# Fitting an antibody to the greasy, acidic face of an acyl carrier protein

Exposed hydrocarbon and charged side chains make conflicting demands on a binder: the first is best shielded from water, while the second are costly to bury without a partner. This site on an acyl carrier protein from Nostocaceae has both, with a nonpolar helical patch bordered by carboxylates and a few basic residues.

Target sequence: MTQQDIFNTVQAVVAKELANEQQKITLDANLIQDLGADYLDLIAMFQTLEDTFNTKIPHREAKQLVTVQQIVNYINQKVFI

Starting antibody Fv: VH: QVQLVQSGAEVKKPGSSVKVSCKASGGTLSSSLISWVRQAPGQGLEWMGWIVPMFDKTNYAQKFQGRVIITADESSNTAYMELNSLKSEDTAVYYCAKFLVIMTIDGGGITYTQSTIWGQGTMVTVSS VL: DIVLTQTPLSLPVSLGDQASISCRSSQSLVDSKGHIRLHWYLQKPGQSPKLLIYKGHNRASGVPDRFSGSGSGTDFTLKISRVEAEDLGVYFCSQFSDNQPNTFGAGTKLELK

This is the structural model for those sequences.
């Protein structure tokens, strides 16, 4: 899976769970402030990301992932280990 | 598979408090929303509040604000609901419920669906 | 608070019948992302509620395709195309969001004639 594949997949998950307009899903988009996420949306999104990438995202690390870029960077590190 | 196991039935006097536990197995509380719902005998479902341990966030129904405390202990993978200043109308079955996403694989590919699992319920009886 | 009004409150059926249960909300249940915040549960006697339909029309895991949800805005319907004995119980609609008090409908009892 390439870095572009990771971004495209994260973008699809975020678009499905948080927003209905894919053009708003930029790397610097803030999940709450820019994409309008509430807490249930964030939980569903993180659970979907865990299942999609077959990885765990511990609570302490998930709290720090507030932008799309941070999610992509986090997944990229997990996938290429 | 994820399961929620609640503490046993309790009999309480008016004015006392109750603390119901809800232990998760097959998953963690930190990546979940845990909701508390009660059902008085012969009546419908009433939402009390929820906790999102990941974000240290709680939300309580206005009716219970000031009387209910919902907490989670990540080390024991257990959520708690404490209801203070009990009255006879607090007699009910108390449920915890967990939100989760289910991955299903079929001939057409991978599908993500949502589900909510519920604990077995805890009967709390408040009587003199 | 958002009020959910279910009709009917009691629905007598024969096995094999179609069944239709309505839930009307006092406010739109479409959030800012276009998601429907209306869910359906079944509670069988002596059991915990079980999720059937989430976000208006999505079947939860393991729910047979004879169950379908429809509607948007304020008017929602749960349909059972062919009632089986295991479908008997009380059906609740529910709305859930983190910016409104969560609420349940009063329930619809599906029972044999």
């Amino acid at each position: 899976m390439t870095q572009q594949d990771i971004f495209n997949t994260v973008q699809a998950v975020v678009a499905k769970e948080l927003a209905n307009e894919q053009q708003k899903i930029t790397l610097d988009a803030n999940l709450i402030q820019d994409l309008g996420a509430d807490y249930l949306d964030l939980i569903a999104m993180f659970q979907t990301l865990e299942d999609t990438f077959n990885t765990k995202i511990p609570h302490r690390e998930a709290k720090q992932l507030v932008t799309v870029q941070q999610i992509v960077n986090y997944i990229n590190q997990k996938v290429f280990i | 598979q994820v399961q929620l196991v609640q503490s046993g039935a309790e009999v309480k006097k008016p004015g006392s408090s109750v603390k119901v536990s809800c232990k998760a197995s097959g998953g963690t509380l930190s990546s979940s929303l845990i909701s508390w719902v009660r059902q008085a005998p012969g009546q419908g479902l009433e939402w009390m509040g929820w906790i999102v341990p990941m974000f240290d966030k709680t939300n309580y129904a206005q009716k219970f604000q000031g009387r209910v405390i919902i907490t989670a202990d990540e080390s024991s993978n257990t959520a708690y609901m404490e209801l203070n200043s009990l009255k006879s109308e607090d007699t009910a079955v108390y449920y915890c419920a967990k939100f989760l996403v289910i991955m299903t694989i079929d001939g057409g590919g991978i599908t993500y669906t949502q589900s909510t699992i519920w604990g077995q319920g805890t009967m709390v009886t408040v009587s003199s | 608070d958002i009020v959910l009004t279910q009709t009917p409150l009691s629905l007598p059926v024969s096995l094999g019948d179609q069944a239709s249960i309505s839930c009307r909300s006092s406010q739109s249940l479409v959030d800012s992302k276009g998601h429907i915040r209306l869910h359906w549960y079944l509670q069988k006697p002596g059991q915990s509620p079980k999720l059937l339909i989430y976000k208006g029309h999505n079947r939860a895991s393991g729910v047979p395709d004879r169950f379908s949800g429809s509607g948007s805005g304020t008017d929602f319907t749960l349909k059972i195309s062919r009632v089986e004995a295991e479908d008997l119980g009380v059906y609740f609609c529910s709305q859930f969001s983190d910016n409104q008090p969560n609420t349940f409908g009063a329930g619809t009892k599906l029972e044999l004639k």

Every structure and outcome here is a computed prediction, with no binding measurements behind it. Antibody residues are numbered sequentially along each chain and marked H: (heavy) or L: (light), while unprefixed residues belong to the target. Each variant is made from, and compared with, the best design so far, called the template.

## The hydrophobic patch and its rim

What does H:Val52→Ser/L:Arg37→Glu do to the starting design? It underperforms in silico, and the model cannot place it reliably. The CDR-H2 valine rests against Ile43, and the CDR-L1 arginine grazes Asp38. A hydroxyl beside hydrocarbon or an acid near an acid could each be responsible.

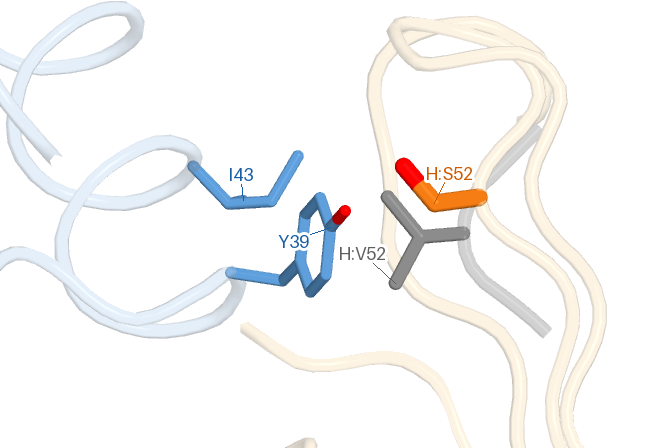
H:Val52→Ser near Tyr39 and Ile43, with the old side chain gray, the new one orange and target residues blue. Dashes in these pictures mark polar contacts in a single prediction; some don't hold up in repeat predictions, and the text doesn't count them.

How does H:Tyr112→Trp/L:Ser32→Arg fare? It is predicted to boost binding and becomes the template. The CDR-H3 tyrosine lies against Asp51 and hydrogen-bonds to Thr52, whereas tryptophan meets Gln47 and hydrogen-bonds to Glu17 and Thr48. The arginine reaches Gly36, where serine has no steady contact. Either added reach may help, even though H:Val101 loses its hold on Gln47.

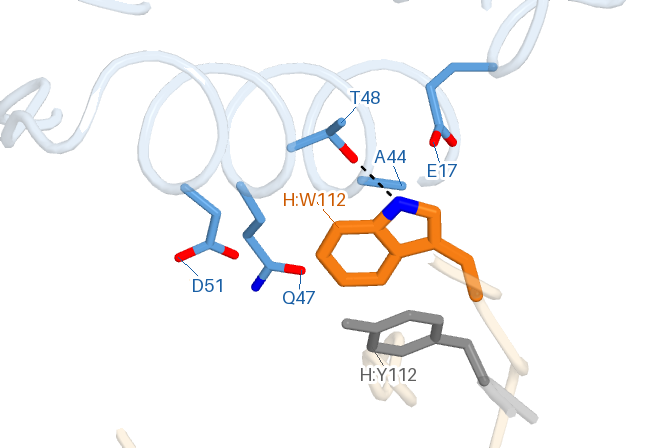
H:Tyr112→Trp among Glu17, Gln47, Thr48 and Asp51, with the old binder laid onto the new pose.

What follows from H:Ser30→Gly/H:Phe55→Leu? Binding is far less likely, by the model, and no dependable pose emerges. The serine hydrogen-bonds to His59, while the phenylalanine nestles among Tyr39, Leu42, Phe46 and Lys63. Leucine may fill that space poorly, but glycine also removes a contact and could loosen CDR-H1.

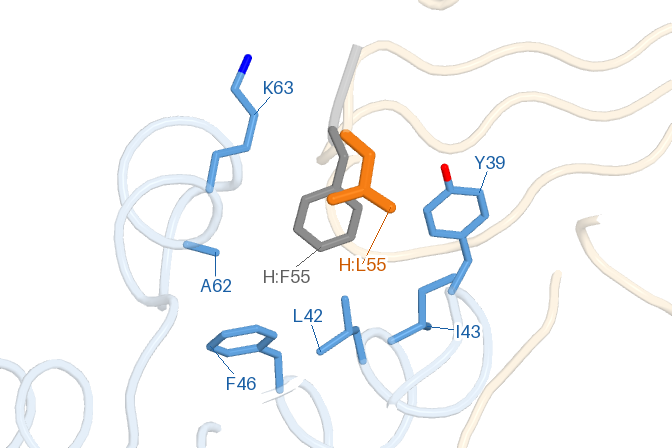
H:Phe55→Leu among Tyr39, Leu42, Phe46 and Lys63.

And H:Leu33→Ser/H:Phe55→Tyr? This variant also underperforms badly in silico, with its placement uncertain. H:Leu33 only brushes Leu40 and Ile43, and tyrosine preserves the ring at H:55. Both mutations, however, bring hydroxyls to largely nonpolar surroundings, where they may find nothing to replace water.

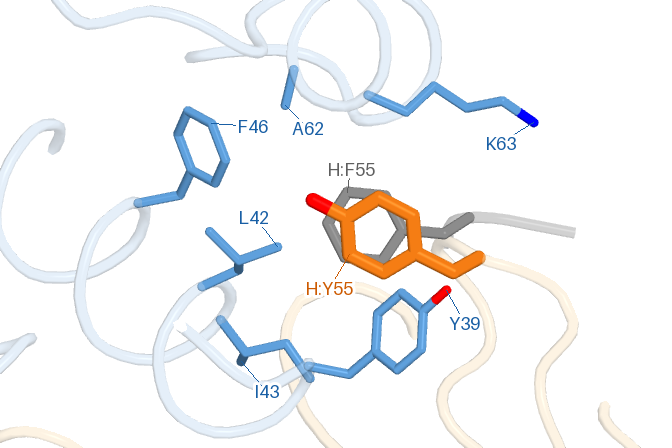
H:Phe55→Tyr among Tyr39, Leu42, Phe46 and Lys63.

## The His59 edge and the central helix

What happens with H:Ser30→Met alone? It is predicted to boost binding greatly and is carried forward. Methionine gives up serine's hydrogen bond to His59 but still lies against that residue. H:Met54 gains contact with Lys63, H:Phe99 with Ile43, and framework H:Glu74 forms a salt bridge with Arg60, although H:Trp112 leaves Glu17. The longer, flexible side chain may seat this whole edge better.

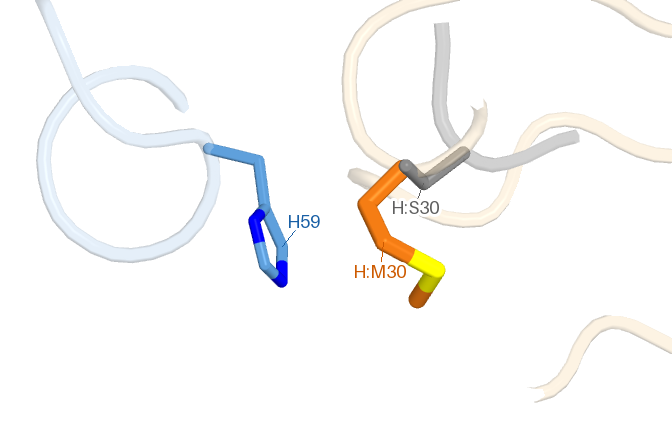
H:Ser30→Met beside His59.

Where does H:Ser32→Gly/H:Phe99→Leu lead? It underperforms by a wide margin in silico. The CDR-H3 phenylalanine spans Leu40, Ile43 and Ala44, while leucine scarcely reaches Leu40. Position H:32 makes only glancing contact as either residue. The pose shifts and H:Met54 loses Ala62 and Lys63, suggesting that the ring, the serine or both help position the antibody.

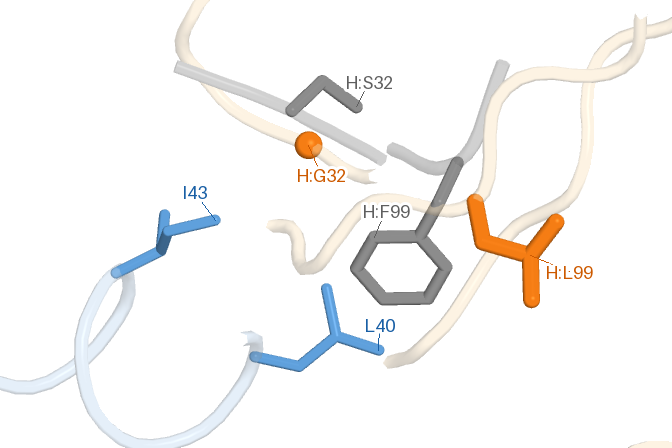
H:Ser32→Gly/H:Phe99→Leu near Leu40 and Ile43, with the old binder laid onto the new pose.

## The acidic flank and CDR-H3

What comes of H:Gln114→Arg/L:His35→Lys? The variant is more likely to bind, by the model, and takes over as template. Glutamine hardly meets Glu17 and Ala44, but arginine forms salt bridges with Glu17 and Asp41 and hydrogen-bonds to the Glu17 backbone. Lysine trades histidine's contacts with Leu18 and Ala19 for a salt bridge to Asp41 and a hydrogen bond to the Gly36 backbone. Charge pairing plausibly explains the gain, though neither mutation is isolated.

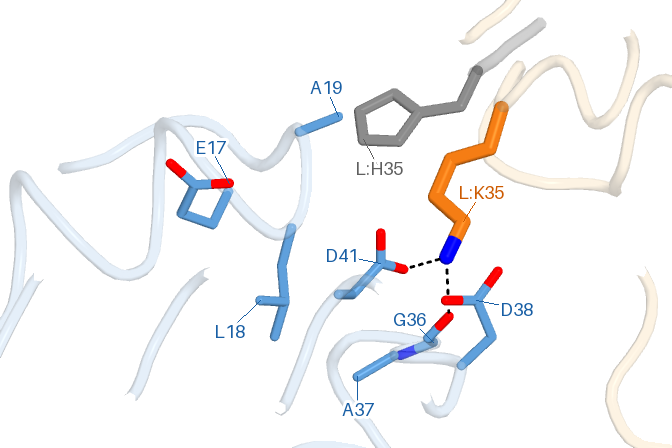
L:His35→Lys near Leu18, Ala19, Gly36 and Asp41.

How does the template respond to H:Val101→Ala? The mutation is predicted to diminish binding sharply. Alanine retains valine's contacts with Ala44 and Gln47, including a backbone hydrogen bond, so the local contacts do not explain it. Elsewhere, the H:Asp56 salt bridge to Lys63 disappears, as do the H:Phe99 contact with Ile43 and the H:Arg114 bond to the Glu17 backbone. Valine's branched side chain may brace CDR-H3.

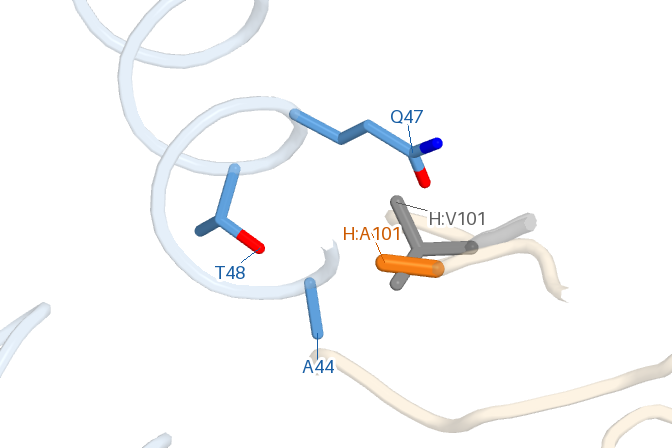
H:Val101→Ala beside Ala44 and Gln47.

What about the reversal H:Trp112→Tyr? It performs about equally in silico, so tryptophan stays. Both residues lie against Thr48 and Asp51 and make a backbone hydrogen bond to Lys16, with tyrosine adding a hydrogen bond to Thr52. In this template, either ring seems adequate.

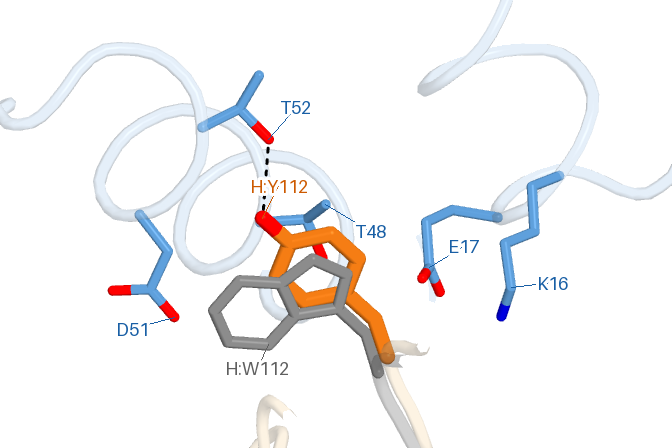
H:Trp112→Tyr near Lys16, Thr48, Asp51 and Thr52.

What is the effect of H:Val52→Glu/L:Lys35→Leu? The variant is much less likely to bind, by the model, which finds no convincing arrangement. Glutamate puts a charge where valine now touches Tyr39, and leucine cannot reproduce lysine's bonds to Gly36 and Asp41. Either mismatch could be costly.

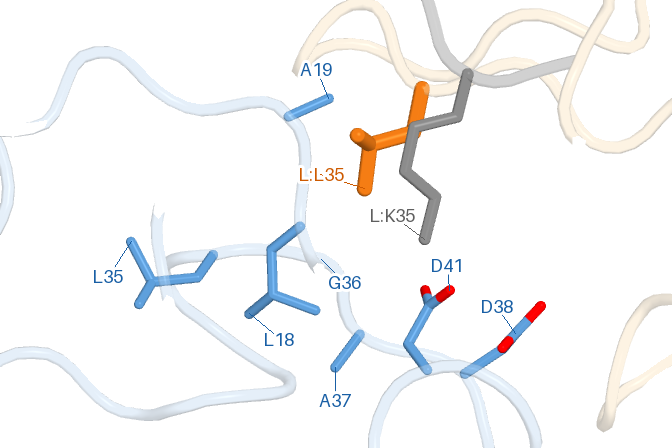
L:Lys35→Leu near Gly36 and Asp41.

## CDR-H1 and the center of the interface

How does H:Ser31→Asp compare? It underperforms in silico. Serine sits loosely by Ile43, Gln47 and His59, and aspartate forms a hydrogen bond to His59. Despite some new contacts elsewhere, H:Leu33 loses Leu40 and H:Met54 loses Ala62 and Lys63. The new bond may come at the expense of the neighbors' fit.

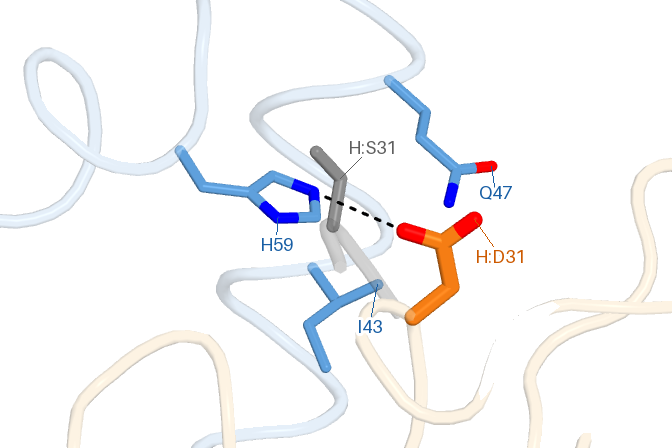
H:Ser31→Asp near Ile43, Gln47 and His59.

What does the model make of H:Val101→Tyr/L:Lys35→Ile? The pair is predicted to diminish binding greatly. Tyrosine keeps Ala44 but loses valine's contact and backbone hydrogen bond with Gln47, perhaps through excess bulk. Isoleucine merely skims Leu18, Ala19 and Gly36, forfeiting lysine's salt bridge to Asp41. The distant bridge between H:Glu74 and Arg60 also goes.

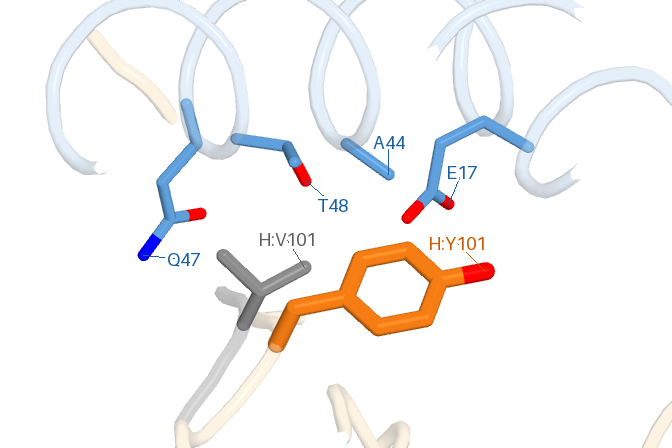
H:Val101→Tyr near Ala44, Gln47 and Thr48.

What results from H:Ser31→Tyr/H:Ser32→Gly? Binding becomes less likely, by the model. Tyrosine leans on His59 more than serine does, while H:32 remains peripheral. H:Met54 loses Lys63 and H:Val101 no longer rests against Gln47, so the added bulk or the added flexibility may unsettle nearby loops.

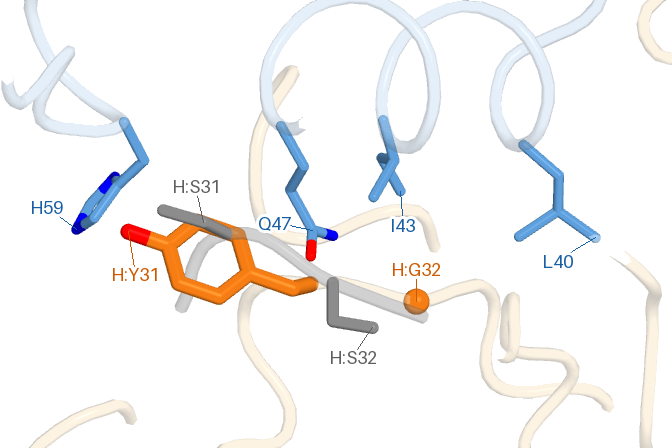
H:Ser31→Tyr/H:Ser32→Gly near Leu40, Ile43, Gln47 and His59.

How does H:Phe55→Leu/H:Phe99→Leu turn out? It underperforms severely in silico. H:55 keeps Tyr39 but loses Leu42 and Lys63, and H:99 keeps Ala44 but loses Leu40 and Ile43. H:Met54 also withdraws from Phe46 and Ala62. Hydrophobicity alone appears insufficient, and at least one site probably needs a ring's breadth.

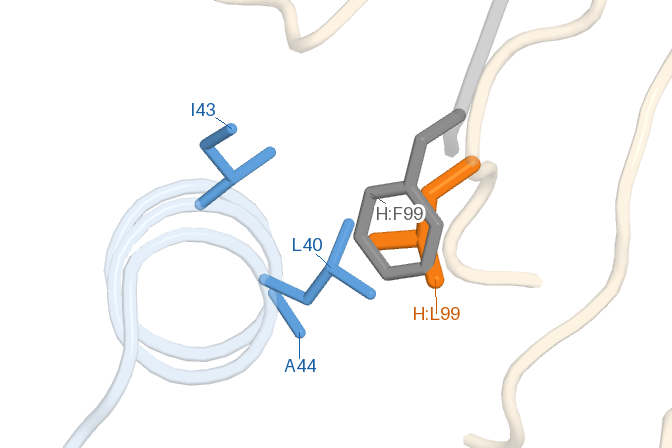
H:Phe99→Leu beside Leu40, Ile43 and Ala44.

## The Asp38 loop and the interface margins

What happens with H:Ser31→Arg/L:Asp98→Asn? Predicted binding is strongly diminished. Arginine reaches beyond serine's light contacts to Glu50 and the Ile57 backbone. In CDR-L3, asparagine removes a like charge beside Asp38, keeps the hydrogen bond to the Tyr39 backbone and adds one to the Ala37 backbone. These contacts look favorable and leave the result largely unexplained, although H:Phe99 does lose Ile43.

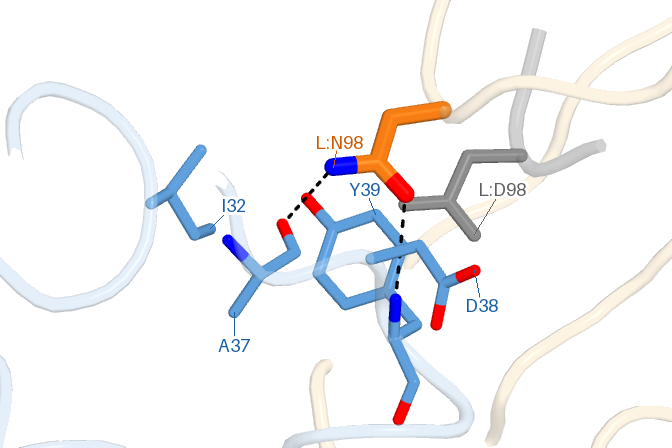
L:Asp98→Asn near Ala37, Asp38 and Tyr39.

And with H:Phe99→Trp/L:Asp98→Lys? The variant underperforms in silico. Tryptophan holds Leu40 but loses Ile43 and Ala44, suggesting that the larger ring fits differently. Lysine touches Asp38 without forming a salt bridge and gives up aspartate's hold on Tyr39. H:Asp56 also parts from Lys63.

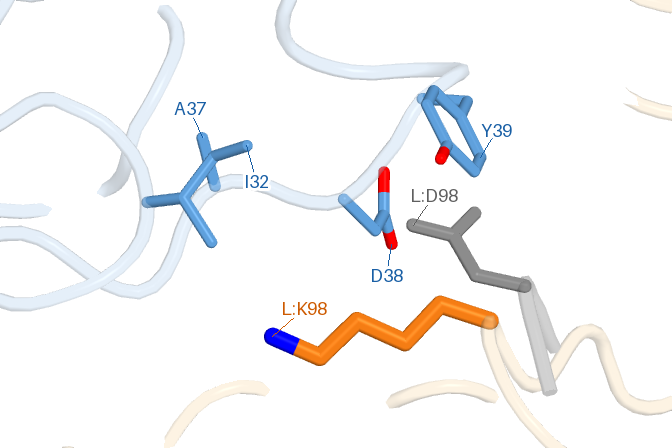
L:Asp98→Lys near Asp38 and Tyr39.

Where does H:Met30→Ser/H:Arg114→Ser leave the design? It is far less likely to bind, by the model. Serine at H:30 restores the hydrogen bond to His59, but H:Met54 loses Phe46, Ala62 and Lys63. Serine at H:114 has no steady contact in place of arginine's bridges to Glu17 and Asp41. This fits the earlier gains at both positions without separating their shares.

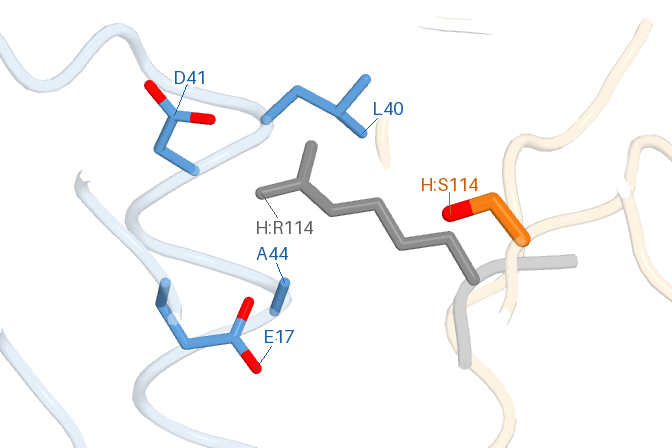
H:Arg114→Ser near Glu17 and Asp41.

What does H:Lys57→Val/H:Val101→Leu bring? It is predicted to diminish binding substantially. Valine at H:57 touches Tyr39, as lysine does. Leucine at H:101 still meets Ala44 and Gln47 but lacks the backbone hydrogen bond. As with alanine there, H:Asp56 loses Lys63 and H:Arg114 loses the Glu17 backbone, hinting that valine's shape matters, though H:57 may contribute.

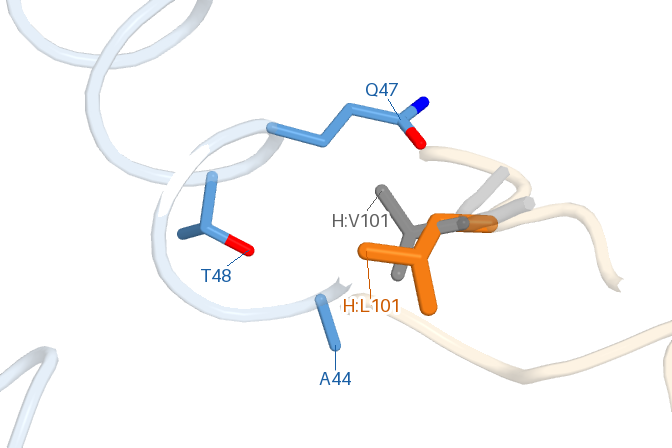
H:Val101→Leu beside Ala44 and Gln47.

## What this target wants from a binder

The best design carries H:Ser30→Met/H:Tyr112→Trp/H:Gln114→Arg/L:Ser32→Arg/L:His35→Lys. It far outperforms the start in silico, and its interface is modelled with confidence.

Final sequence: VH: QVQLVQSGAEVKKPGSSVKVSCKASGGTLMSSLISWVRQAPGQGLEWMGWIVPMFDKTNYAQKFQGRVIITADESSNTAYMELNSLKSEDTAVYYCAKFLVIMTIDGGGITWTRSTIWGQGTMVTVSS VL: DIVLTQTPLSLPVSLGDQASISCRSSQSLVDRKGKIRLHWYLQKPGQSPKLLIYKGHNRASGVPDRFSGSGSGTDFTLKISRVEAEDLGVYFCSQFSDNQPNTFGAGTKLELK

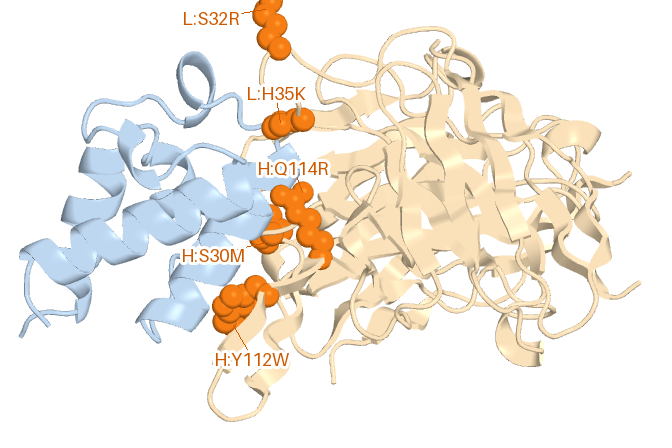
The whole final complex, with the target pale blue, the binder pale orange and side chains that differ from the start as orange spheres.

The predictions favor a closely fitted nonpolar center: H:Phe55 against Tyr39 and Leu42, H:Phe99 across Leu40, Ile43 and Ala44, and H:Met54 by Phe46 and Ala62, supported by H:Leu33 and H:Val52. Single mutations give the clearest evidence, favoring methionine over serine at H:30 beside His59 and valine over alanine at H:101 beside Gln47. Either tryptophan or tyrosine serves at H:112.

Around that center, the model favors complementary charges. H:Arg114, L:Lys35 and L:Lys55 engage the flank formed by Glu17 and Asp41, while H:Asp56 and H:Glu74 meet Lys63 and Arg60.

The predictions discourage replacing serine at H:31, adding polar groups to the center, resizing its phenylalanines or H:Val101, and stripping cations from the acidic flank, though most of this evidence comes from paired mutations. Neither variant that removes the like charge at L:Asp98 comes out ahead, and an attractive new contact is a poor guide when the surrounding fit suffers.